# Designing a minibinder for a YtkA-like domain-containing protein

The target is a YtkA-like domain-containing protein from Halalkalibacterium halodurans.

Target sequence: MKYLMMIAVAILLVACGQTEEEQGAVEHVEQLSPIEVELLYDEEALASGENMTFDVLVTQNEAPVEDAREVIVEFWQEGAKEESDMIESTNEGDGVYRVTYEFPEDGLYFVQPHVTARDMHRMPLYELTIGEEEADQEKQTFVEYESEIIDLSLFAEDSIQADEETTLLIVVEHKDKPFTGGVLTLEIWQHEDEAHTWLDTEETDVGQYEVSHTFANAGEYHVVFHIEDDTGLHEHIHEALIVDENT

Starting binder sequence: MSEEDLDLLEELLKEEFPDLKVEIEEDEDGLFFIFRNENGDGFSFKILGKDNPEEIFELAKQIVEQELSQ

Here is the predicted structure of the unmutated complex.
Amino acid sequence: MKYLMMIAVAILLVACGQTEEEQGAVEHVEQLSPIEVELLYDEEALASGENMTFDVLVTQNEAPVEDAREVIVEFWQEGAKEESDMIESTNEGDGVYRVTYEFPEDGLYFVQPHVTARDMHRMPLYELTIGEEEADQEKQTFVEYESEIIDLSLFAEDSIQADEETTLLIVVEHKDKPFTGGVLTLEIWQHEDEAHTWLDTEETDVGQYEVSHTFANAGEYHVVFHIEDDTGLHEHIHEALIVDENT
Amino acid sequence: MSEEDLDLLEELLKEEFPDLKVEIEEDEDGLFFIFRNENGDGFSFKILGKDNPEEIFELAKQIVEQELSQ
Repeated sequence: MKYLMMIAVAILLVACGQTEEEQGAVEHVEQLSPIEVELLYDEEALASGENMTFDVLVTQNEAPVEDAREVIVEFWQEGAKEESDMIESTNEGDGVYRVTYEFPEDGLYFVQPHVTARDMHRMPLYELTIGEEEADQEKQTFVEYESEIIDLSLFAEDSIQADEETTLLIVVEHKDKPFTGGVLTLEIWQHEDEAHTWLDTEETDVGQYEVSHTFANAGEYHVVFHIEDDTGLHEHIHEALIVDENT
Repeated sequence: MSEEDLDLLEELLKEEFPDLKVEIEEDEDGLFFIFRNENGDGFSFKILGKDNPEEIFELAKQIVEQELSQ
């Protein structure tokens, strides 16, 4: 029995004083394996307004766990965990615990089985998009050129108003990770304007870039995001934004 | 489980998974483990009804390894 002797030695070598009084005595080690919890569903059938079936498969050492003490699945829409739905499962046998759930509307949801079995409680978290993929924020943009490896979103605290200093927050990801340590420059001009304004941003948090700017006129502006780093990455993303009249 | 054992367990798990932030909380049911990466994404689980630190560490390590292998 492996084990655990090496890890036990690690824990016990700090002489943490486990209540094992018998040093040369019998050391009784149970070989424990965690329960495995998998959420199974038909991804292509996901839709709001219909009863969807989710199966929670519970195994231990590849053997079905047919006597889980509790299998409950929690559902909530992004930002609404305080109002989550907790759905009790039906034991279908062979380690399968089934729930049905109707998503009230399209959007981003979290699904979390809560499984208690074999002196463990596992709560793997799943993220599901119900309905068509939507932009995270309402973009006032026309995409002329996008990147397959850079995802970018531009935010402002309020609507962007002419003649008022606005702080722009740009969140940049590279292959689903925050793009940190890069150089982000904005090239901005109004439709029909010959002059282009170049704004250097500052990374103020990991993958978050900021710049403050005052737009002189209301109307539609073109924005080119220039993204670079020391590895030779060089990407351009073209969008447009709307600047409102200051009242 | 003593606070010394919890602190040691937490330190051993942090050493085993240096890229993860580890928190262990004890309640009346057992131990609650929270692991998060530098972005704040992570997972949690509980180990119930055990007081042998060796068993707890091995089980927690295996759970974390499974979570990371996704």

The site draws mainly on two stretches of the target, Gln31 to Glu36 and Thr116 to Tyr126, both of which mix nonpolar and charged side chains. The 70-residue binder contains helices and β-strands. All structures and binding effects described here are predictions, obtained by evaluating modelled interfaces rather than by experiment.

Each design makes one or two replacements in the template, the best binder so far. The first template is the starting sequence, which has no reliable placement on the target.

## 1. Leu12→Met and Leu59→Glu

Binder residues Leu12 and Leu59 lie in the first and second helices, and neither has assignable target contacts. The design is predicted to bind worse, so the template stays. It too lacks a dependable pose, leaving the two effects unexplained and inseparable.

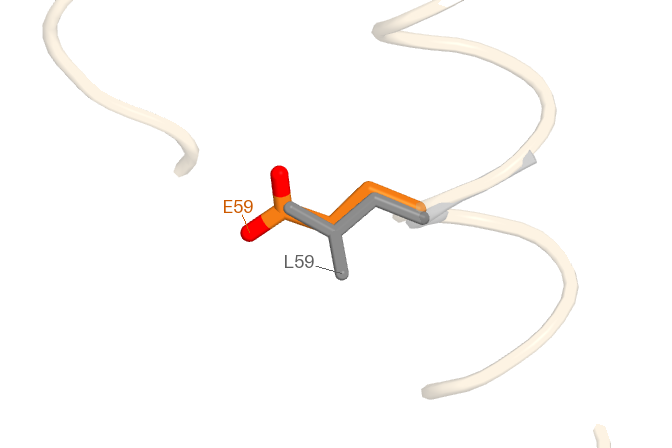
Leu59→Glu in superimposed binders, with the old side chain gray and the new one orange; target residues, blue in other close-ups, are too distant to appear. In every panel, a dashed line is a polar contact in that particular model; the text counts only contacts that most of the models share.

## 2. Leu48→Gln and Glu54→Ser

Neutral polar side chains replace Leu48, in the binder's third strand, and Glu54, in its second helix, neither of which has a known partner. Computed binding goes down and both replacements are dropped. The placement is still too uncertain to suggest why.

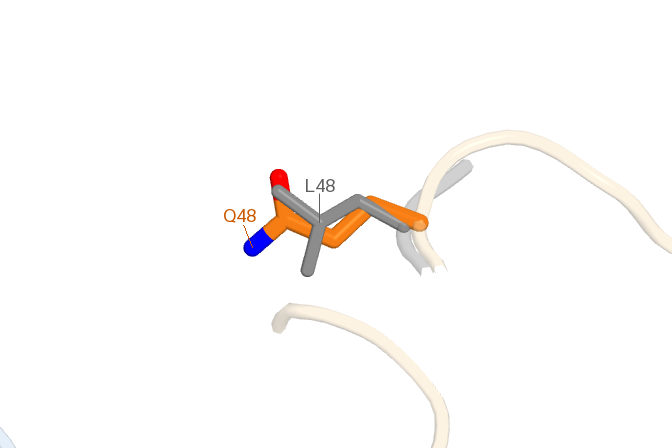
Leu48→Gln in superimposed binders, with no target residue near enough to draw.

## 3. Asp5→Pro and Glu67→Gln

This design removes an acidic side chain from each binder helix, again at positions without defined contacts. It is predicted to bind worse and is set aside. No clear pose emerges. Proline can disturb a helix, and glutamine lacks glutamate's charge, so either replacement could be responsible.

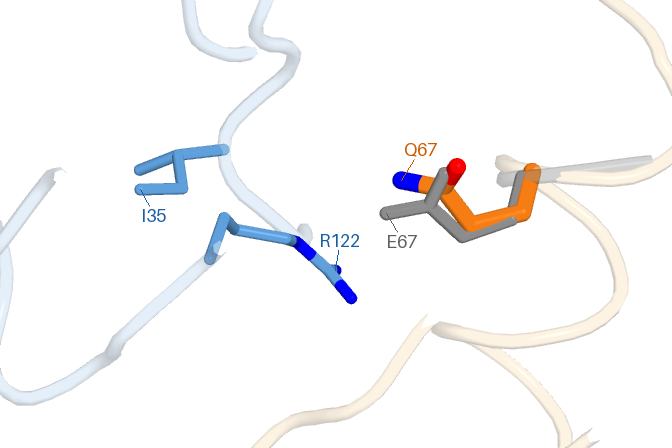
Glu67→Gln in superimposed binders, with target Ile35 and Arg122.

## 4. Glu54→Gly and Glu67→Tyr

Two glutamates of the binder's second helix, their partners unknown, give way to glycine and a bulky aromatic residue. Computed binding falls, and the template is unchanged. The complex remains ill defined. Glycine may loosen the helix, but its effect cannot be separated from that of tyrosine.

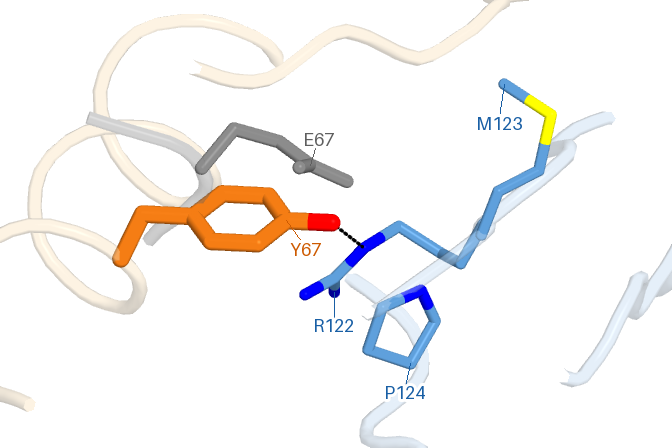
Glu67→Tyr, with target Arg122, Met123 and Pro124.

## 5. Glu67→Asp

Here binder Glu67, still without an assigned contact, is shortened by one methylene group while keeping its charge. The design is predicted to bind worse, so glutamate stays. There is no trustworthy pose to inspect, but negative charge alone seems insufficient: glutamate's longer reach or greater helix propensity may also matter.

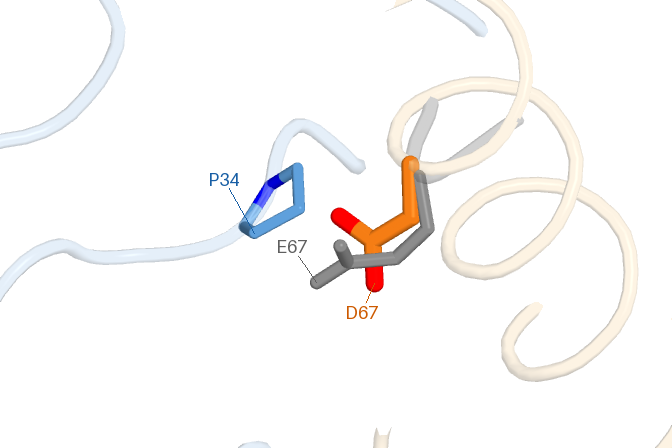
Glu67→Asp in superimposed binders, with target Pro34.

## 6. Leu48→Phe

An aromatic ring replaces the branched side chain of Leu48, a third-strand binder residue with no established contacts. Computed binding goes up, and this design becomes the template.

The binder now takes a defined position. Phe48 rests against target Thr116, Asp119, Met120 and His121, and its backbone forms a hydrogen bond with that of Asp119. The broad, flat ring probably covers this surface better than leucine does, helping to hold the strand where the two backbones can pair.

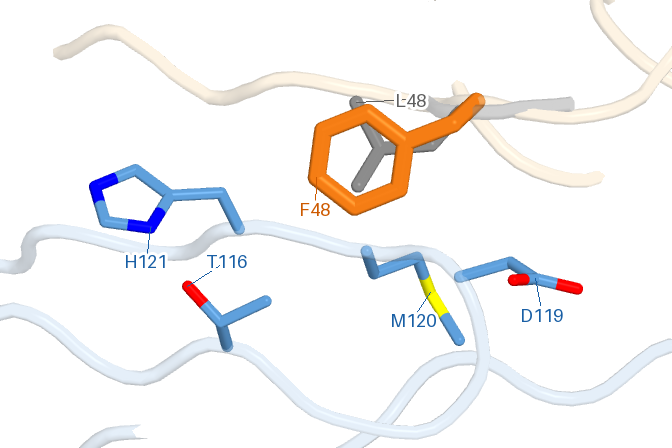
Leu48→Phe in superimposed binders, with target Thr116, Asp119, Met120 and His121.

## 7. Gln70→Arg

The binder's C-terminal residue, Gln70, only grazes target Val37 and Tyr126. With arginine there, the design is predicted to bind better, and the replacement is carried forward.

The binder shifts, and Arg70 forms a hydrogen bond to the backbone of target Leu125. Arginine's length and hydrogen-bond donors plausibly let it reach a carbonyl that glutamine misses.

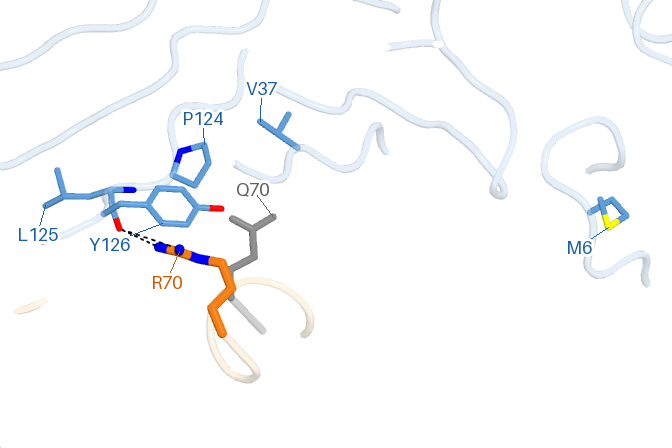
Gln70→Arg, with target residues including Val37, Pro124, Leu125 and Tyr126.

## 8. Phe45→Leu

Phe45, in the binder's third strand, makes only glancing contact with target His121, Arg122 and Met123. Computed binding drops sharply with leucine, and phenylalanine is retained.

The variant can no longer be placed reliably. Such light contacts do not explain so large a loss. The ring may instead support the binder's own fold, keeping the strand in shape to meet the target.

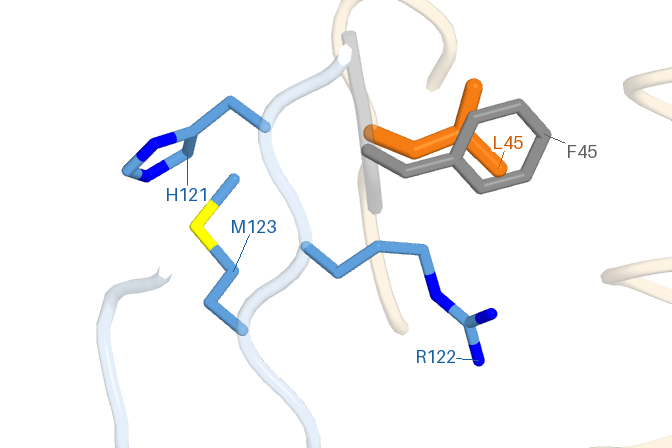
Phe45→Leu in superimposed binders, with target His121, Arg122 and Met123.

## 9. Glu55→Ala

In the binder's second helix, Glu55 lies against target Leu32. Trimmed to alanine, it gives a design predicted to bind far worse, which is discarded.

The defined pose disappears here too. Alanine suits helices well, so the likelier cause is the missing side chain: glutamate's methylene groups offer leucine a nonpolar surface, and its charge may contribute as well.

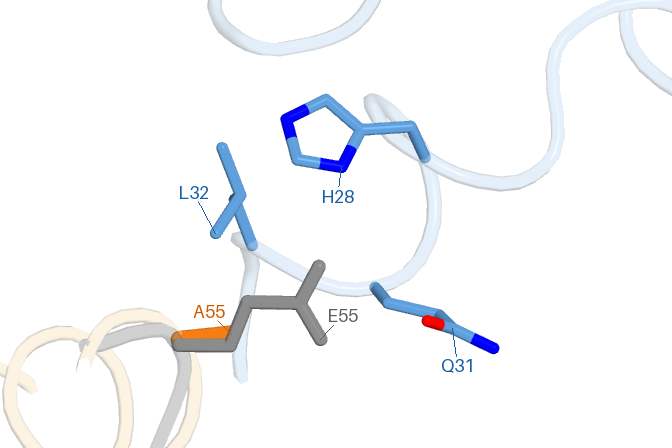
Glu55→Ala in superimposed binders, with target His28, Gln31 and Leu32.

## 10. Asp41→Lys and Gly49→Asn

Neither Asp41, in the binder's third strand, nor Gly49, in the following loop, touches the target consistently. Together the replacements raise computed binding, and both enter the template.

In an adjusted pose, Asn49 hydrogen-bonds to target Asp119, while Lys41 finds no regular partner. An amide is a suitable donor for aspartate, making the new bond an attractive explanation, although the charge reversal at position 41 could also help.

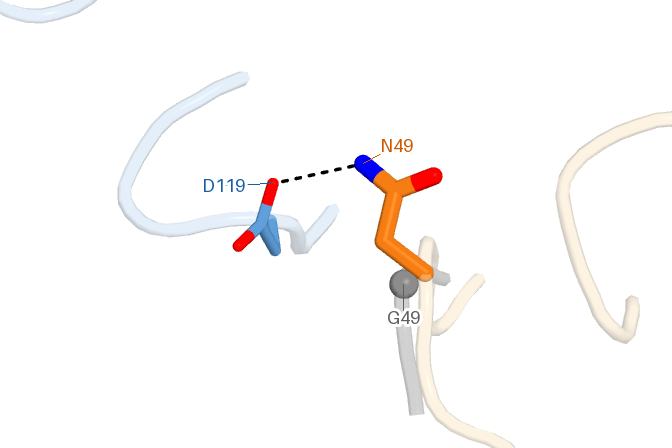
Gly49→Asn, with target Asp119.

## 11. Arg70→His

Binder Arg70 hydrogen-bonds to the backbone of target Leu125. The histidine version is predicted to bind worse, so arginine remains.

His70 makes no lasting target contact, probably because it is too short. The binder moves, and its Arg36 gains a salt bridge with target Glu235, but this apparently does not make up the loss.

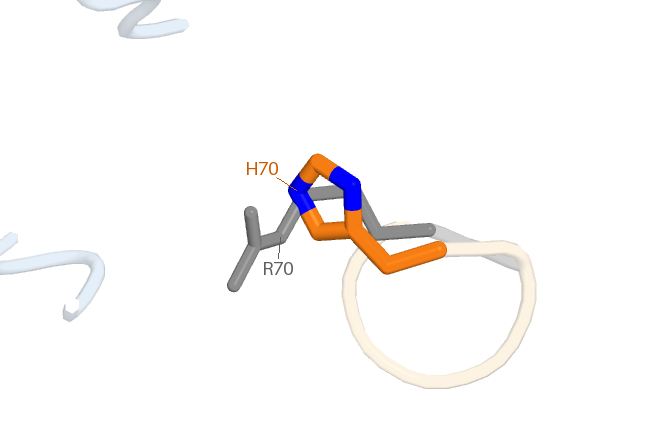
Arg70→His in superimposed binders, with no target residue within drawing range.

## 12. Glu26→Pro and Gln66→Leu

Glu26, in the binder's first strand, has no persistent target contact. Gln66, in its second helix, hydrogen-bonds to target Glu36 and Arg122 and also leans against Glu36. Computed binding rises, and both replacements are kept.

Leu66 nestles against target Pro34 and Glu36. As the pose changes, binder Leu59 leaves target Leu32 and meets Met120. Exposed hydrogen bonds compete with water, so covering the nonpolar ring of Pro34 may be worth more than the bonds given up. A contribution from binder Pro26 cannot be excluded.

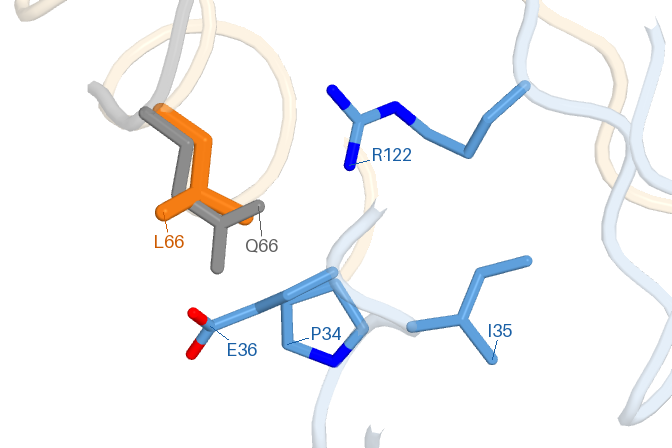
Gln66→Leu, with target Pro34, Ile35, Glu36 and Arg122.

## 13. Glu38→Lys and Asn39→Tyr

These neighbours occupy a binder loop and have no stable target partners. Computed binding is essentially unchanged, and the template stands. Although the pose shifts, neither new side chain engages the target steadily, which may explain why a reversed charge and an added ring matter so little.

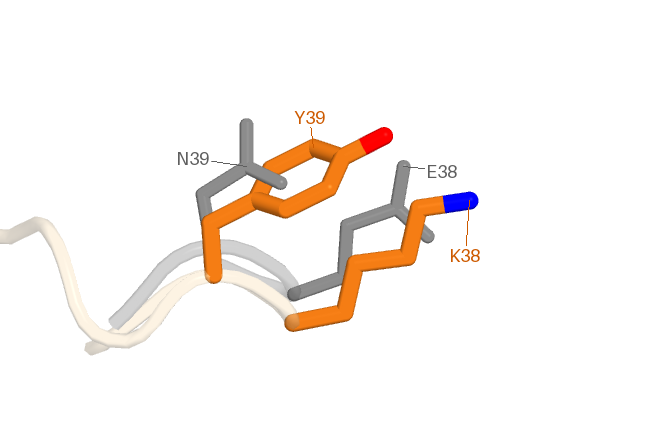
Glu38→Lys and Asn39→Tyr in superimposed binders, with no target residue close enough to show.

## 14. Leu9→Val and Asn39→Tyr

The same loop tyrosine is now paired with a smaller side chain at Leu9, in the binder's first helix. Neither original residue maintains contact with the target. The design is predicted to bind about as well as the template and is not adopted. The binder repositions, but neither Val9 nor Tyr39 gains a firm contact, consistent with tolerant positions outside the interface.

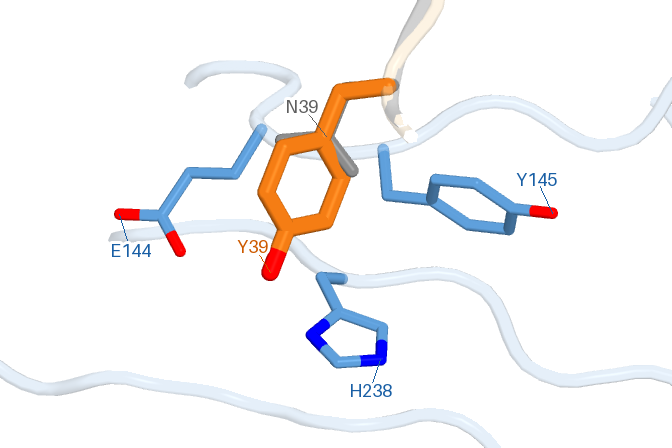
Asn39→Tyr in superimposed binders, with target Glu144, Tyr145 and His238.

## 15. Asp51→Asn

This replacement neutralizes Asp51, a binder loop residue with no regular target partner. Computed binding goes down, so aspartate stays. The pose moves, yet Asn51 also lacks a steady partner, and direct contacts do not account for the result.

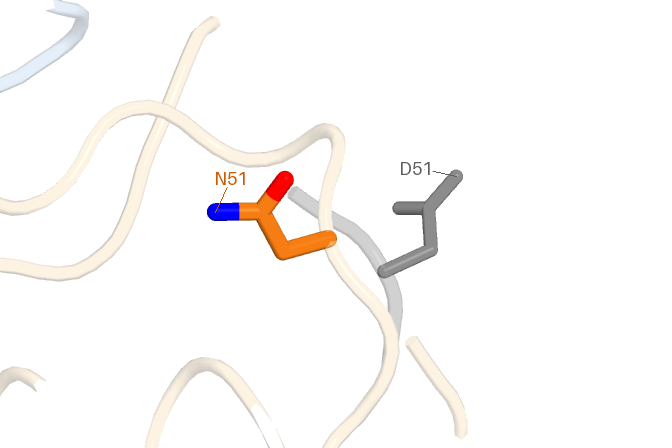
Asp51→Asn in superimposed binders, with no target residue near enough to include.

## The resulting binder

Design 12 is the best overall. It carries Glu26→Pro, Asp41→Lys, Leu48→Phe, Gly49→Asn, Gln66→Leu and Gln70→Arg, has a confidently modelled interface, and is predicted to bind far better than the starting binder.

Final sequence: MSEEDLDLLEELLKEEFPDLKVEIEPDEDGLFFIFRNENGKGFSFKIFNKDNPEEIFELAKQIVELELSR

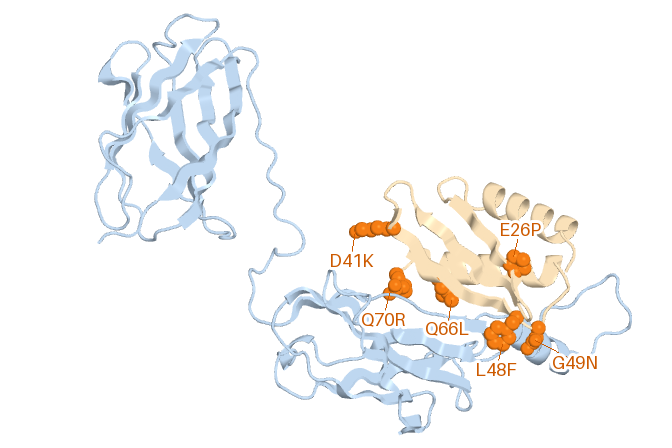
The final complex, with the target pale blue, the binder pale orange and side chains that differ from the start as orange spheres.

## What this target wants from a binder

Along target residues 116 to 123, the predictions favor backbone pairing supported by aromatic packing. Binder Phe48 is central, and the backbones of Lys46 and Phe48 bond to target His121 and Asp119, respectively. Binder Asn49 offers Asp119 a polar partner, while binder Phe32 covers target Met123.

On the binder's second helix, they favor nonpolar side chains flanked by long polar ones. Leu59, Ile63 and Leu66 gather around target Pro34. Binder Glu55 rests on target Leu32, and binder Gln62 bonds to that residue's backbone. Binder Glu67 forms a salt bridge with target Arg122, which may explain why every design replacing it lowers computed binding, though only the aspartate is tested alone. At the C-terminus, a long donor such as Arg70 reaches the backbone of target Leu125.

The predictions argue most strongly against shrinking binder Phe45 or Glu55, and also against shortening Glu67 or Arg70 and neutralizing Asp51. Sparse target contact does not by itself make a residue safe to replace.